# Shaping an antibody interface against a DUF6898 protein

The target, a DUF6898 domain-containing protein from Rhodospirillaceae: MARHQDPQPDTVLFEFVYQGAFVRVSAIDPQTNTEVRMVGDPNLSRESLKAAALRKLIWVMRRDGKLR

The starting antibody Fv: VH: EVQLVESGGGLVKPGGSLRLSCAASGYTIIMGDIHWVRQAPGKGLEWIGYIDPDEDKIHYNEKFKTRFTISVDKAKNSAYLQMNSLRAEDTAVYYCTRGDLAGTSLDYWGQGTLVTVSS VL: DIQMTQSPSSLSASVGDRVTITCRASEDVSNYLAWYQQKPGKVPKLLIYDASKLQTGVPSRFSGTGSGTDYTLTISSLQPEDVATYFCQQYYRLPFTFGQGTKLEIK

Here is the predicted structure of the unmutated complex.
């Protein structure tokens, strides 16, 4: 398909894996099947972690030419 | 506090090699991207490439891709720049710098290490 | 590669002056643009990111504006400690590229 709009927060799939001193956060855009991963502070709120992961997802999708 | 410290610079003859180190402290290196940027004396800034240390993914400026290699050692909380086949025009201060999680503006810079390539 | 062209290459201004430095990208960089300050003998320091957002700890006399291909760094009232070379940088597309720099001096 053609290039896509920026992914919206409610359409992005998030996964959290807590590993003691760290949390790994995955964000997946189901339209393009783009997945990014980041390592965050497990004491931050899930909302803060989602925002950071979403920003990385958008940046990676733009880097890779998937966004308008 | 977040700190990045470069080392390994020095004088090298054309055709030689050097390995630069970037020691991170005050954070775990997998929490951000590491970029290498250089600045020739009295000149501007030139981006070399970056590594995502958690995913072990590396992106290079094509200008350097055949001669320079970026790597990371998570156990030492350090990144490296291997430079081969050095030329006089590679003379510069080399910086490691951290890209933020959200967009790669370069928010922390090391003090730099000077590489001089001269016969 | 996206070329970043700064204007002017150098300038002198008096303390208290409003200073503007411009950066033109060869193609749309969609506000993925940063400004750095490099004081003499020092390393670069991030001032502005995402075209207009002020980095923590940077004085409010610094501001960024612009969109598309044209971006501006403004110092509202020049101070003696602002003597530096200023660089713009795009991070819209690889390879990341910097402007050639603008050297700012005090008259």
């Amino acid at each position: 398909m053609a290039r896509h709009q920026d992914p919206q927060p409610d359409t992005v799939l998030f996964e959290f894996v807590y590993q003691g001193a760290f949390v790994r956060v995955s964000a997946i855009d189901p339209q393009t099947n783009t997945e990014v991963r980041m390592v965050g502070d497990p004491n931050l709120s899930r909302e803060s972690l989602k925002a950071a992961a979403l920003r990385k997802l958008i940046w990676v999708m733009r880097r890779d030419g998937k966004l308008r | 506090e977040v700190q990045l410290v470069e080392s390994g610079g020095g004088l090298v003859k054309p055709g030689g090699s050097l390995r630069l180190s970037c020691a991170a402290s005050g954070y775990t290196i997998i929490m951000g991207d590491i970029h290498w940027v250089r600045q020739a004396p009295g000149k501007g800034l030139e981006w070399i490439g970056y590594i995502d240390p958690d995913e072990d993914k590396i992106h290079y400026n094509e200008k350097f891709k055949t001669r320079f290699t970026i790597s990371v050692d998570k156990a030492k909380n350090s990144a490296y720049l291997q430079m081969n086949s050095l030329r006089a025009e590679d003379t510069a201060v080399y910086y490691c710098t951290r890209g933020d999680l959200a967009g790669t503006s370069l928010d922390y810079w090391g003090q730099g290490t000077l590489v001089t390539v001269s016969s | 590669d996206i070329q970043m062209t700064q204007s002017p290459s150098s300038l002198s201004a008096s303390v208290g002056d409003r200073v503007t430095i411009t950066c033109r990208a060869s193609e749309d960089v969609s506000n993925y643009l940063a400004w750095y300050q490099q004081k003499p003998g020092k390393v670069p320091k991030l001032l502005i990111y995402d075209a207009s957002k002020l980095q923590t700890g940077v004085p409010s006399r610094f501001s960024g504006t612009g969109s598309g291909t044209d971006y501006t760094l403004t110092i509202s009232s020049l101070q003696p400690e602002d003597v530096a070379t200023y660089f713009c940088q795009q991070y819209y597309r690889l390879p990341f590229t910097f402007g050639q720099g603008t050297k700012l001096e005090i008259k």

The site spanned two target surfaces. Strands presented hydrophobic Phe22, Met38 and Val39 alongside Arg24 and Arg37, while a helix displayed Trp59 among the positively charged Arg55, Lys56, Arg62 and Arg63. The heavy chain initially met both surfaces, and the light chain met the helix.

All structures and outcomes were predicted by a computational model, not measured in an assay. Residues are numbered sequentially along each chain, not by an antibody convention.

## Around the target's Trp59

Step 1 combined heavy-chain D52W with light-chain L94W and ranked far lower than the start. The aspartate had formed a salt bridge with target Lys56, and the leucine had rested against target Arg63. The variant could not be placed reliably, so lost charge pairing and crowding by two indole rings were only possible explanations.

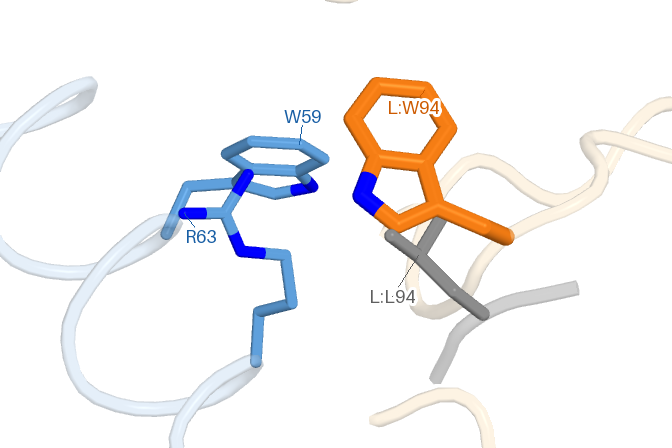
Light-chain L94W near target Trp59 and Arg63, with the old side chain gray, the new one orange and target residues blue. Each close-up shows one of several predicted models, with close polar atoms joined by dashes; the text follows the consensus of the predictions, so the two can differ.

In step 2, heavy-chain G103L and light-chain F96D were predicted to be very harmful. The glycine had grazed target Trp59, while the phenylalanine had packed against it. No dependable complex emerged, but burying a carboxylate beside an indole, or adding bulk where there had been no side chain, could each be costly.

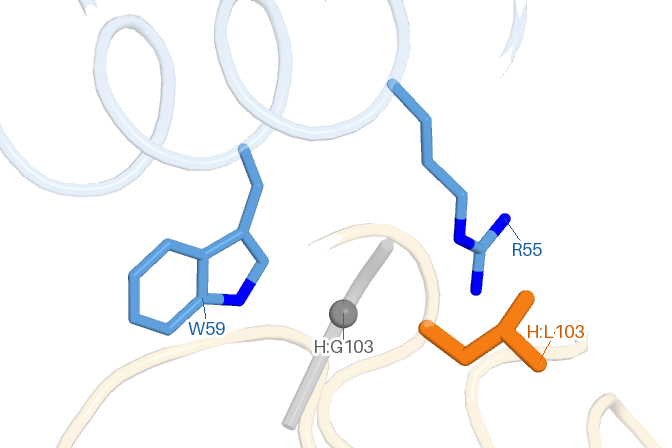
Heavy-chain G103L beside target Arg55 and Trp59.

Step 3, heavy-chain I30V with light-chain F96W, ranked far below the starting design. The original residues had touched target Val39 and Trp59, respectively, and the positions of their replacements were uncertain. Both changes preserved hydrophobic character, suggesting that size or shape mattered at one position or both.

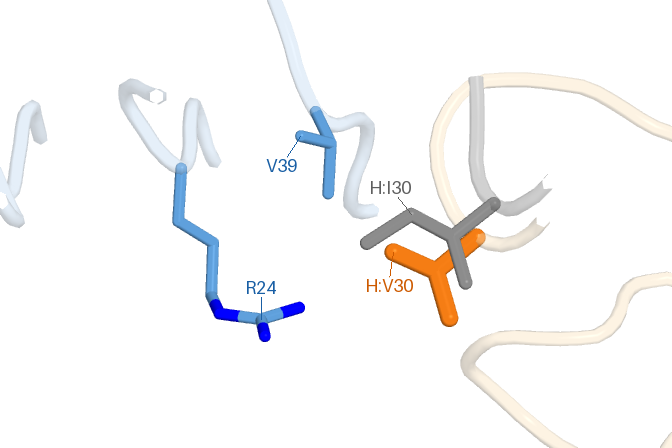
Heavy-chain I30V with target Arg24 and Val39.

Heavy-chain A102V and light-chain L94H, in step 4, ranked lower. The valine kept alanine's contact with target Arg55 and reached Lys56, but the histidine gave up leucine's packing against target Arg63 and only brushed Trp59. Heavy-chain Tyr50 also lost hold of target Trp59 and Arg63, and these losses may have outweighed the added packing.

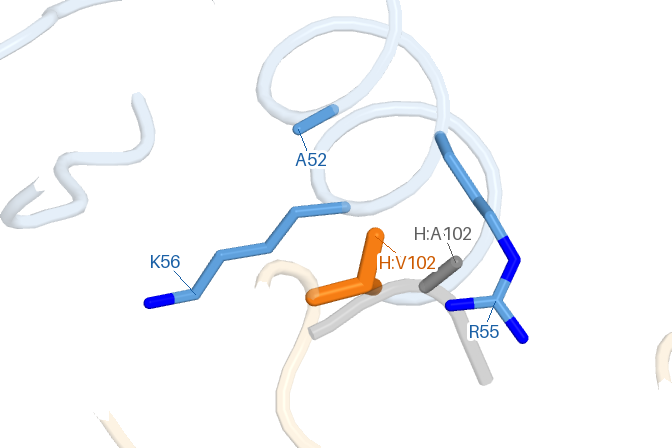
Heavy-chain A102V among target Ala52, Arg55 and Lys56.

## CDR-H2 and the light-chain rim

Step 5 introduced heavy-chain Y50A and light-chain Y92P, a pair predicted to be harmless but no improvement. Alanine abandoned packing on target Trp59 and a hydrogen bond to Arg63, while proline lost the contact with target Arg62. New interactions, including a salt bridge from heavy-chain Asp100 to target Arg55, may have compensated. Neither tyrosine appeared indispensable, though the start remained the current lead.

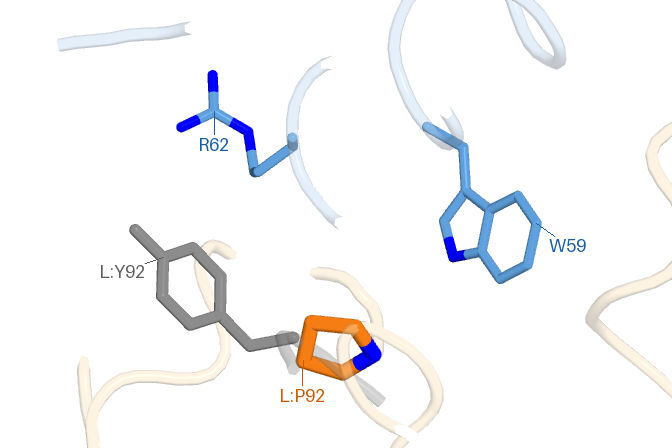
Light-chain Y92P next to target Trp59 and Arg62.

Step 6, heavy-chain D52G with light-chain Y32H, ranked lower. Glycine removed the salt bridge to target Lys56, and histidine scarcely reached target Trp59, where tyrosine had packed. Heavy-chain contacts with target Arg24 and Val39 were lost too. Both replacements of heavy-chain Asp52 had now accompanied a decline, consistent with a useful charge pair.

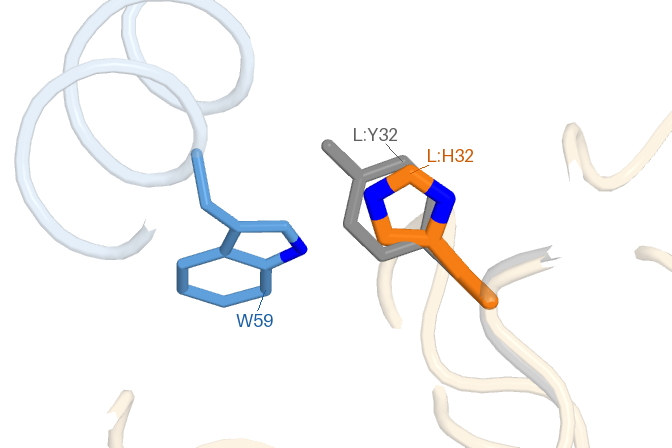
Light-chain Y32H near target Trp59, with the old binder superimposed on the new pose.

Light-chain Y32M and Y91F left the ranking about level in step 7 and were not retained. Methionine took over the packing against target Trp59, as a flexible hydrophobic side chain can. Light-chain residue 91 hydrogen-bonded to that tryptophan through its backbone, so removing its hydroxyl left the bond intact.

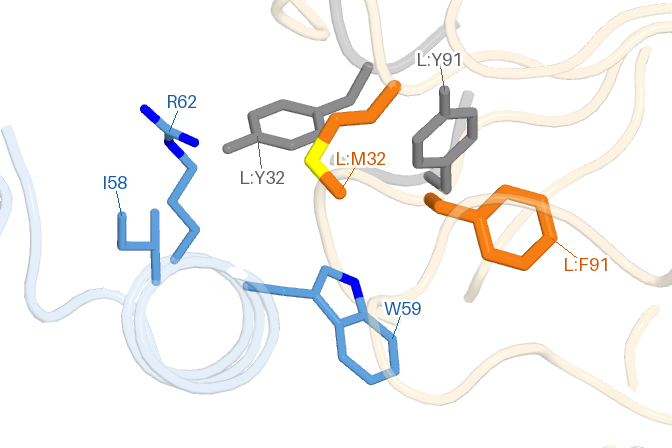
Light-chain Y32M and Y91F with target Ile58, Trp59 and Arg62.

Step 8 paired heavy-chain I30E with heavy-chain Y50S and was predicted to be harmful. Glutamate still lay against target Val39, whereas serine lost tyrosine's contacts with target Trp59 and Arg63. Since removing that tyrosine had been tolerated in step 5, placing a charge on the hydrophobic patch was a plausible cause, although other lost contacts with target Arg63 could have contributed.

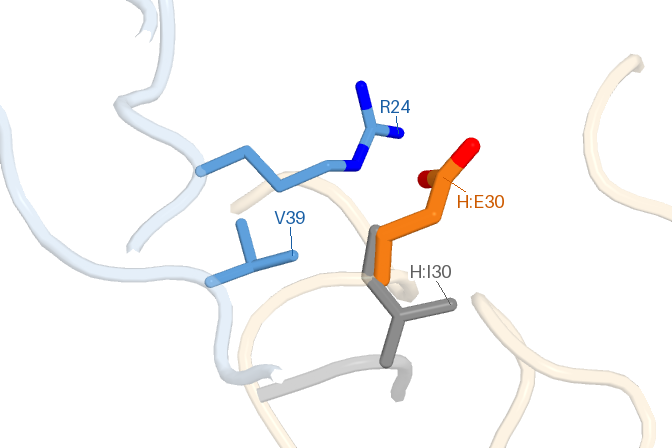
Heavy-chain I30E beside target Arg24 and Val39.

In step 9, light-chain S30N and Y32E were predicted to be roughly neutral. Glutamate traded packing on target Trp59 for a salt bridge with Arg62, which the asparagine, unlike the serine before it, just reached. Light-chain position 32 thus seemed able to use either hydrophobic or charged contacts. The starting design stayed the current lead.

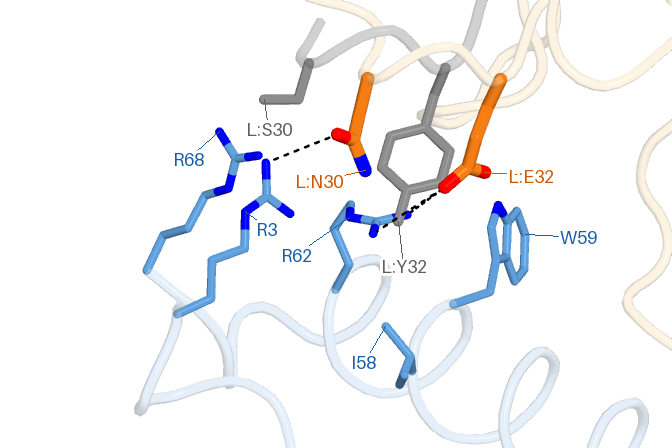
Light-chain S30N and Y32E with target residues including Trp59 and Arg62.

## The third loops and the end of the helix

Step 10 brought heavy-chain L101Y and light-chain Y92H, ranked higher, and became the current lead. Leucine had contacted target Met38; tyrosine kept that contact, added Val39 and hydrogen-bonded to the Val39 backbone. Histidine preserved the packing against target Arg62. A ring with a polar tip suits a strand offering both hydrophobic side chains and exposed backbone, which may explain the gain. Other contacts also shifted, however, including a new salt bridge between heavy-chain Asp100 and target Arg55, and neither change was tested alone.

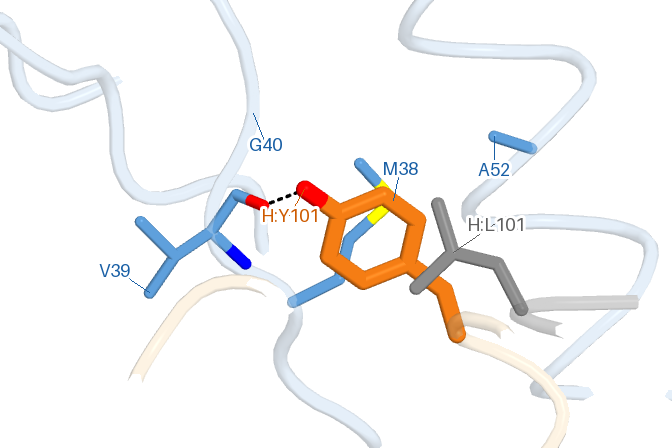
Heavy-chain L101Y among target Met38, Val39, Gly40 and Ala52.

Against this lead, step 11's heavy-chain Y50W and light-chain R93W ranked lower. The heavy-chain tryptophan exchanged a hydrogen bond to target Arg63 for packing on Trp59. The light-chain tryptophan made no lasting contact, whereas arginine had bonded to the backbone of target Arg63 while sitting near the like-charged target Arg3. Relieving that repulsion apparently did not repay the lost hydrogen bonding.

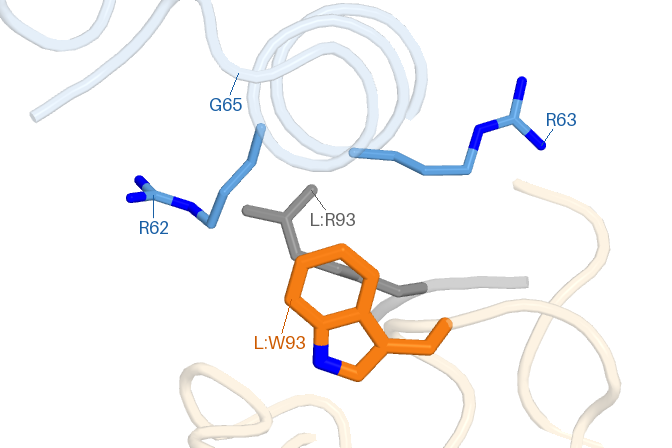
Light-chain R93W near target Arg62, Arg63 and Gly65.

Heavy-chain K57E and light-chain H92W, in step 12, were predicted to be helpful and were carried forward. The lysine had lacked a steady partner, but glutamate formed a salt bridge with target Arg63, which heavy-chain His59 also engaged again. Tryptophan maintained the packing against target Arg62 and added a bond from its own backbone to target Trp59. Reversing a charge to face a basic helix made chemical sense, though the larger ring may have shared the credit.

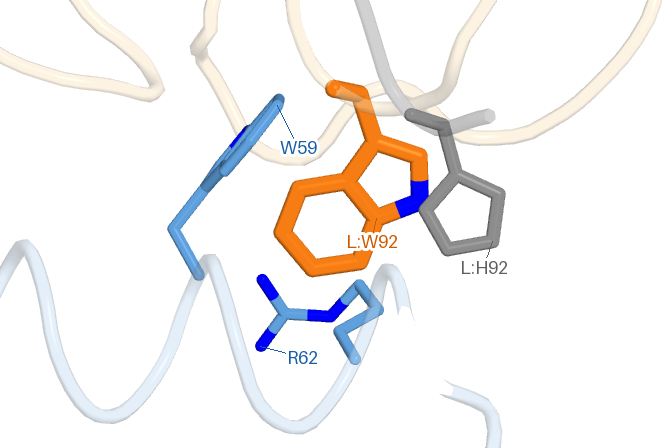
Light-chain H92W with target Trp59 and Arg62.

## CDR-L1 against the helix

Step 13 combined heavy-chain I30V and light-chain Y32F and ranked far below the current lead. There, the isoleucine had touched both target Phe22 and Val39; valine reached only Val39. Phenylalanine stayed on target Trp59 but switched from Arg55 to Arg62, and the backbone of heavy-chain Gly103 lost its bond to target Arg55. The contacts did not fully explain so large a fall, although I30V had also featured in the one at step 3.

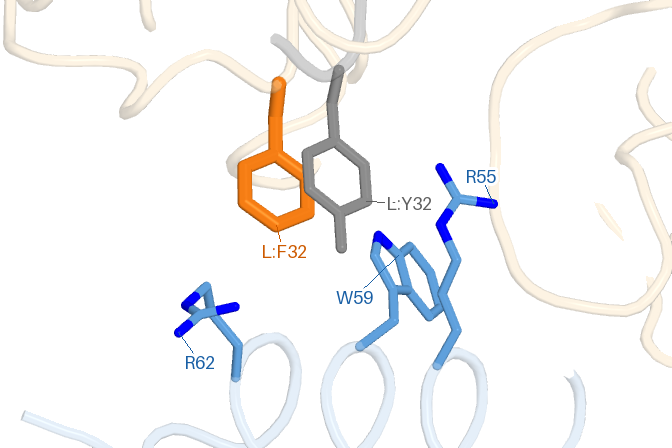
Light-chain Y32F among target Arg55, Trp59 and Arg62.

In step 14, light-chain Y32F with light-chain L94F was predicted to be very harmful. Light-chain Phe32 made the same switch of arginines. Light-chain Phe94 only skimmed target Trp59 and Arg63, where leucine had packed, and heavy-chain His59 lost its hold on Arg63. A ring may have fitted poorly in leucine's place, as steps 1 and 4 also suggested, but the shared Y32F change could equally have driven this decline and the previous one.

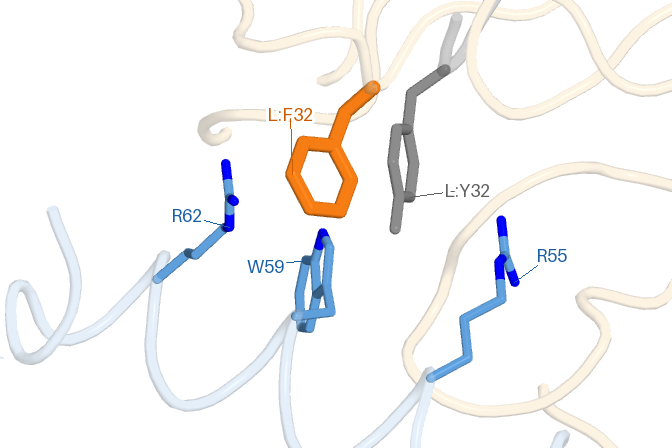
Light-chain Y32F in step 14, with target Arg55, Trp59 and Arg62.

## The strand surface

Step 15, heavy-chain T28S and D54E, ranked higher, and both changes were kept. Serine touched target Phe22, which threonine no longer contacted steadily in the current lead. Aspartate had paired only with target Arg24; glutamate bridged to both Arg24 and Arg37 and packed against them and Val39. Its extra methylene plausibly supplied the reach. Heavy-chain Met31 also settled against target Phe22 and Gly40, so the benefit could not be assigned to one change.

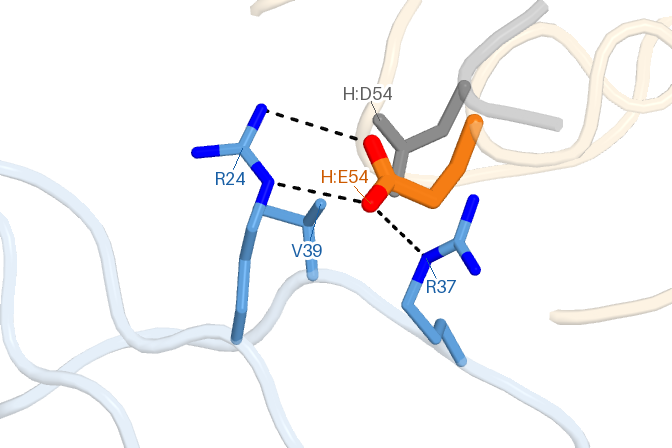
Heavy-chain D54E with target Arg24, Arg37 and Val39.

## The whole interface

The best design came from step 15 and ranked far higher than the start, with a confidently predicted interface. It carried heavy-chain T28S, D54E, K57E and L101Y, plus light-chain Y92W, reached by way of histidine.

The final sequence: VH: EVQLVESGGGLVKPGGSLRLSCAASGYSIIMGDIHWVRQAPGKGLEWIGYIDPEEDEIHYNEKFKTRFTISVDKAKNSAYLQMNSLRAEDTAVYYCTRGDYAGTSLDYWGQGTLVTVSS VL: DIQMTQSPSSLSASVGDRVTITCRASEDVSNYLAWYQQKPGKVPKLLIYDASKLQTGVPSRFSGTGSGTDYTLTISSLQPEDVATYFCQQYWRLPFTFGQGTKLEIK

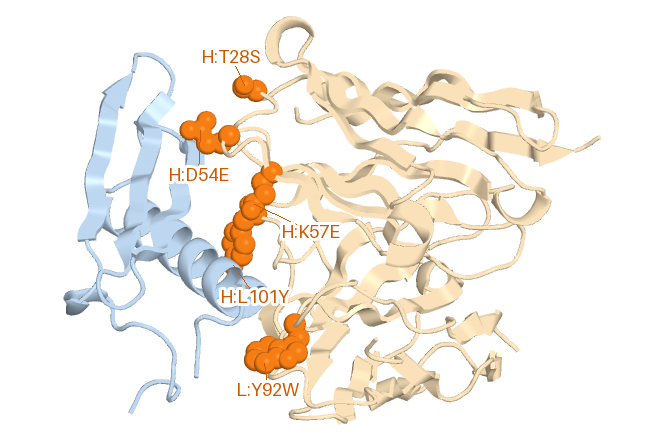
The final complex, with the target pale blue, the binder pale orange and side chains that differ from the start as orange spheres.

The predictions favored an acidic CDR-H2 facing the target's basic residues: heavy-chain Asp52 opposite Lys56, Glu54 opposite Arg24 and Arg37, Glu55 opposite Arg37, and Glu57 opposite Arg63. Heavy-chain Tyr50 and His59 added hydrogen bonds to target Arg63, while hydrophobic heavy-chain Ile30 and Met31 covered target Phe22 and Val39.

Along the helix, they favored light-chain Leu94 and Phe96 and heavy-chain Ala102 around target Trp59, with aromatic light-chain Trp92 against target Arg62. Heavy-chain Tyr101 ended up packing on target Arg55, Lys56 and Trp59, so its earlier strand contacts were not a fixed feature.

The predictions disfavored designs that removed the charge of heavy-chain Asp52, shortened or charged heavy-chain Ile30, put a ring at light-chain position 94, or replaced light-chain Phe96. Light-chain position 32 tolerated methionine or glutamate early on, but both later designs with phenylalanine ranked far lower. Because every change came with a partner, these preferences remained inferences. Together they favored preserving the hydrophobic fit and placing acidic side chains within reach of the surrounding positive charges.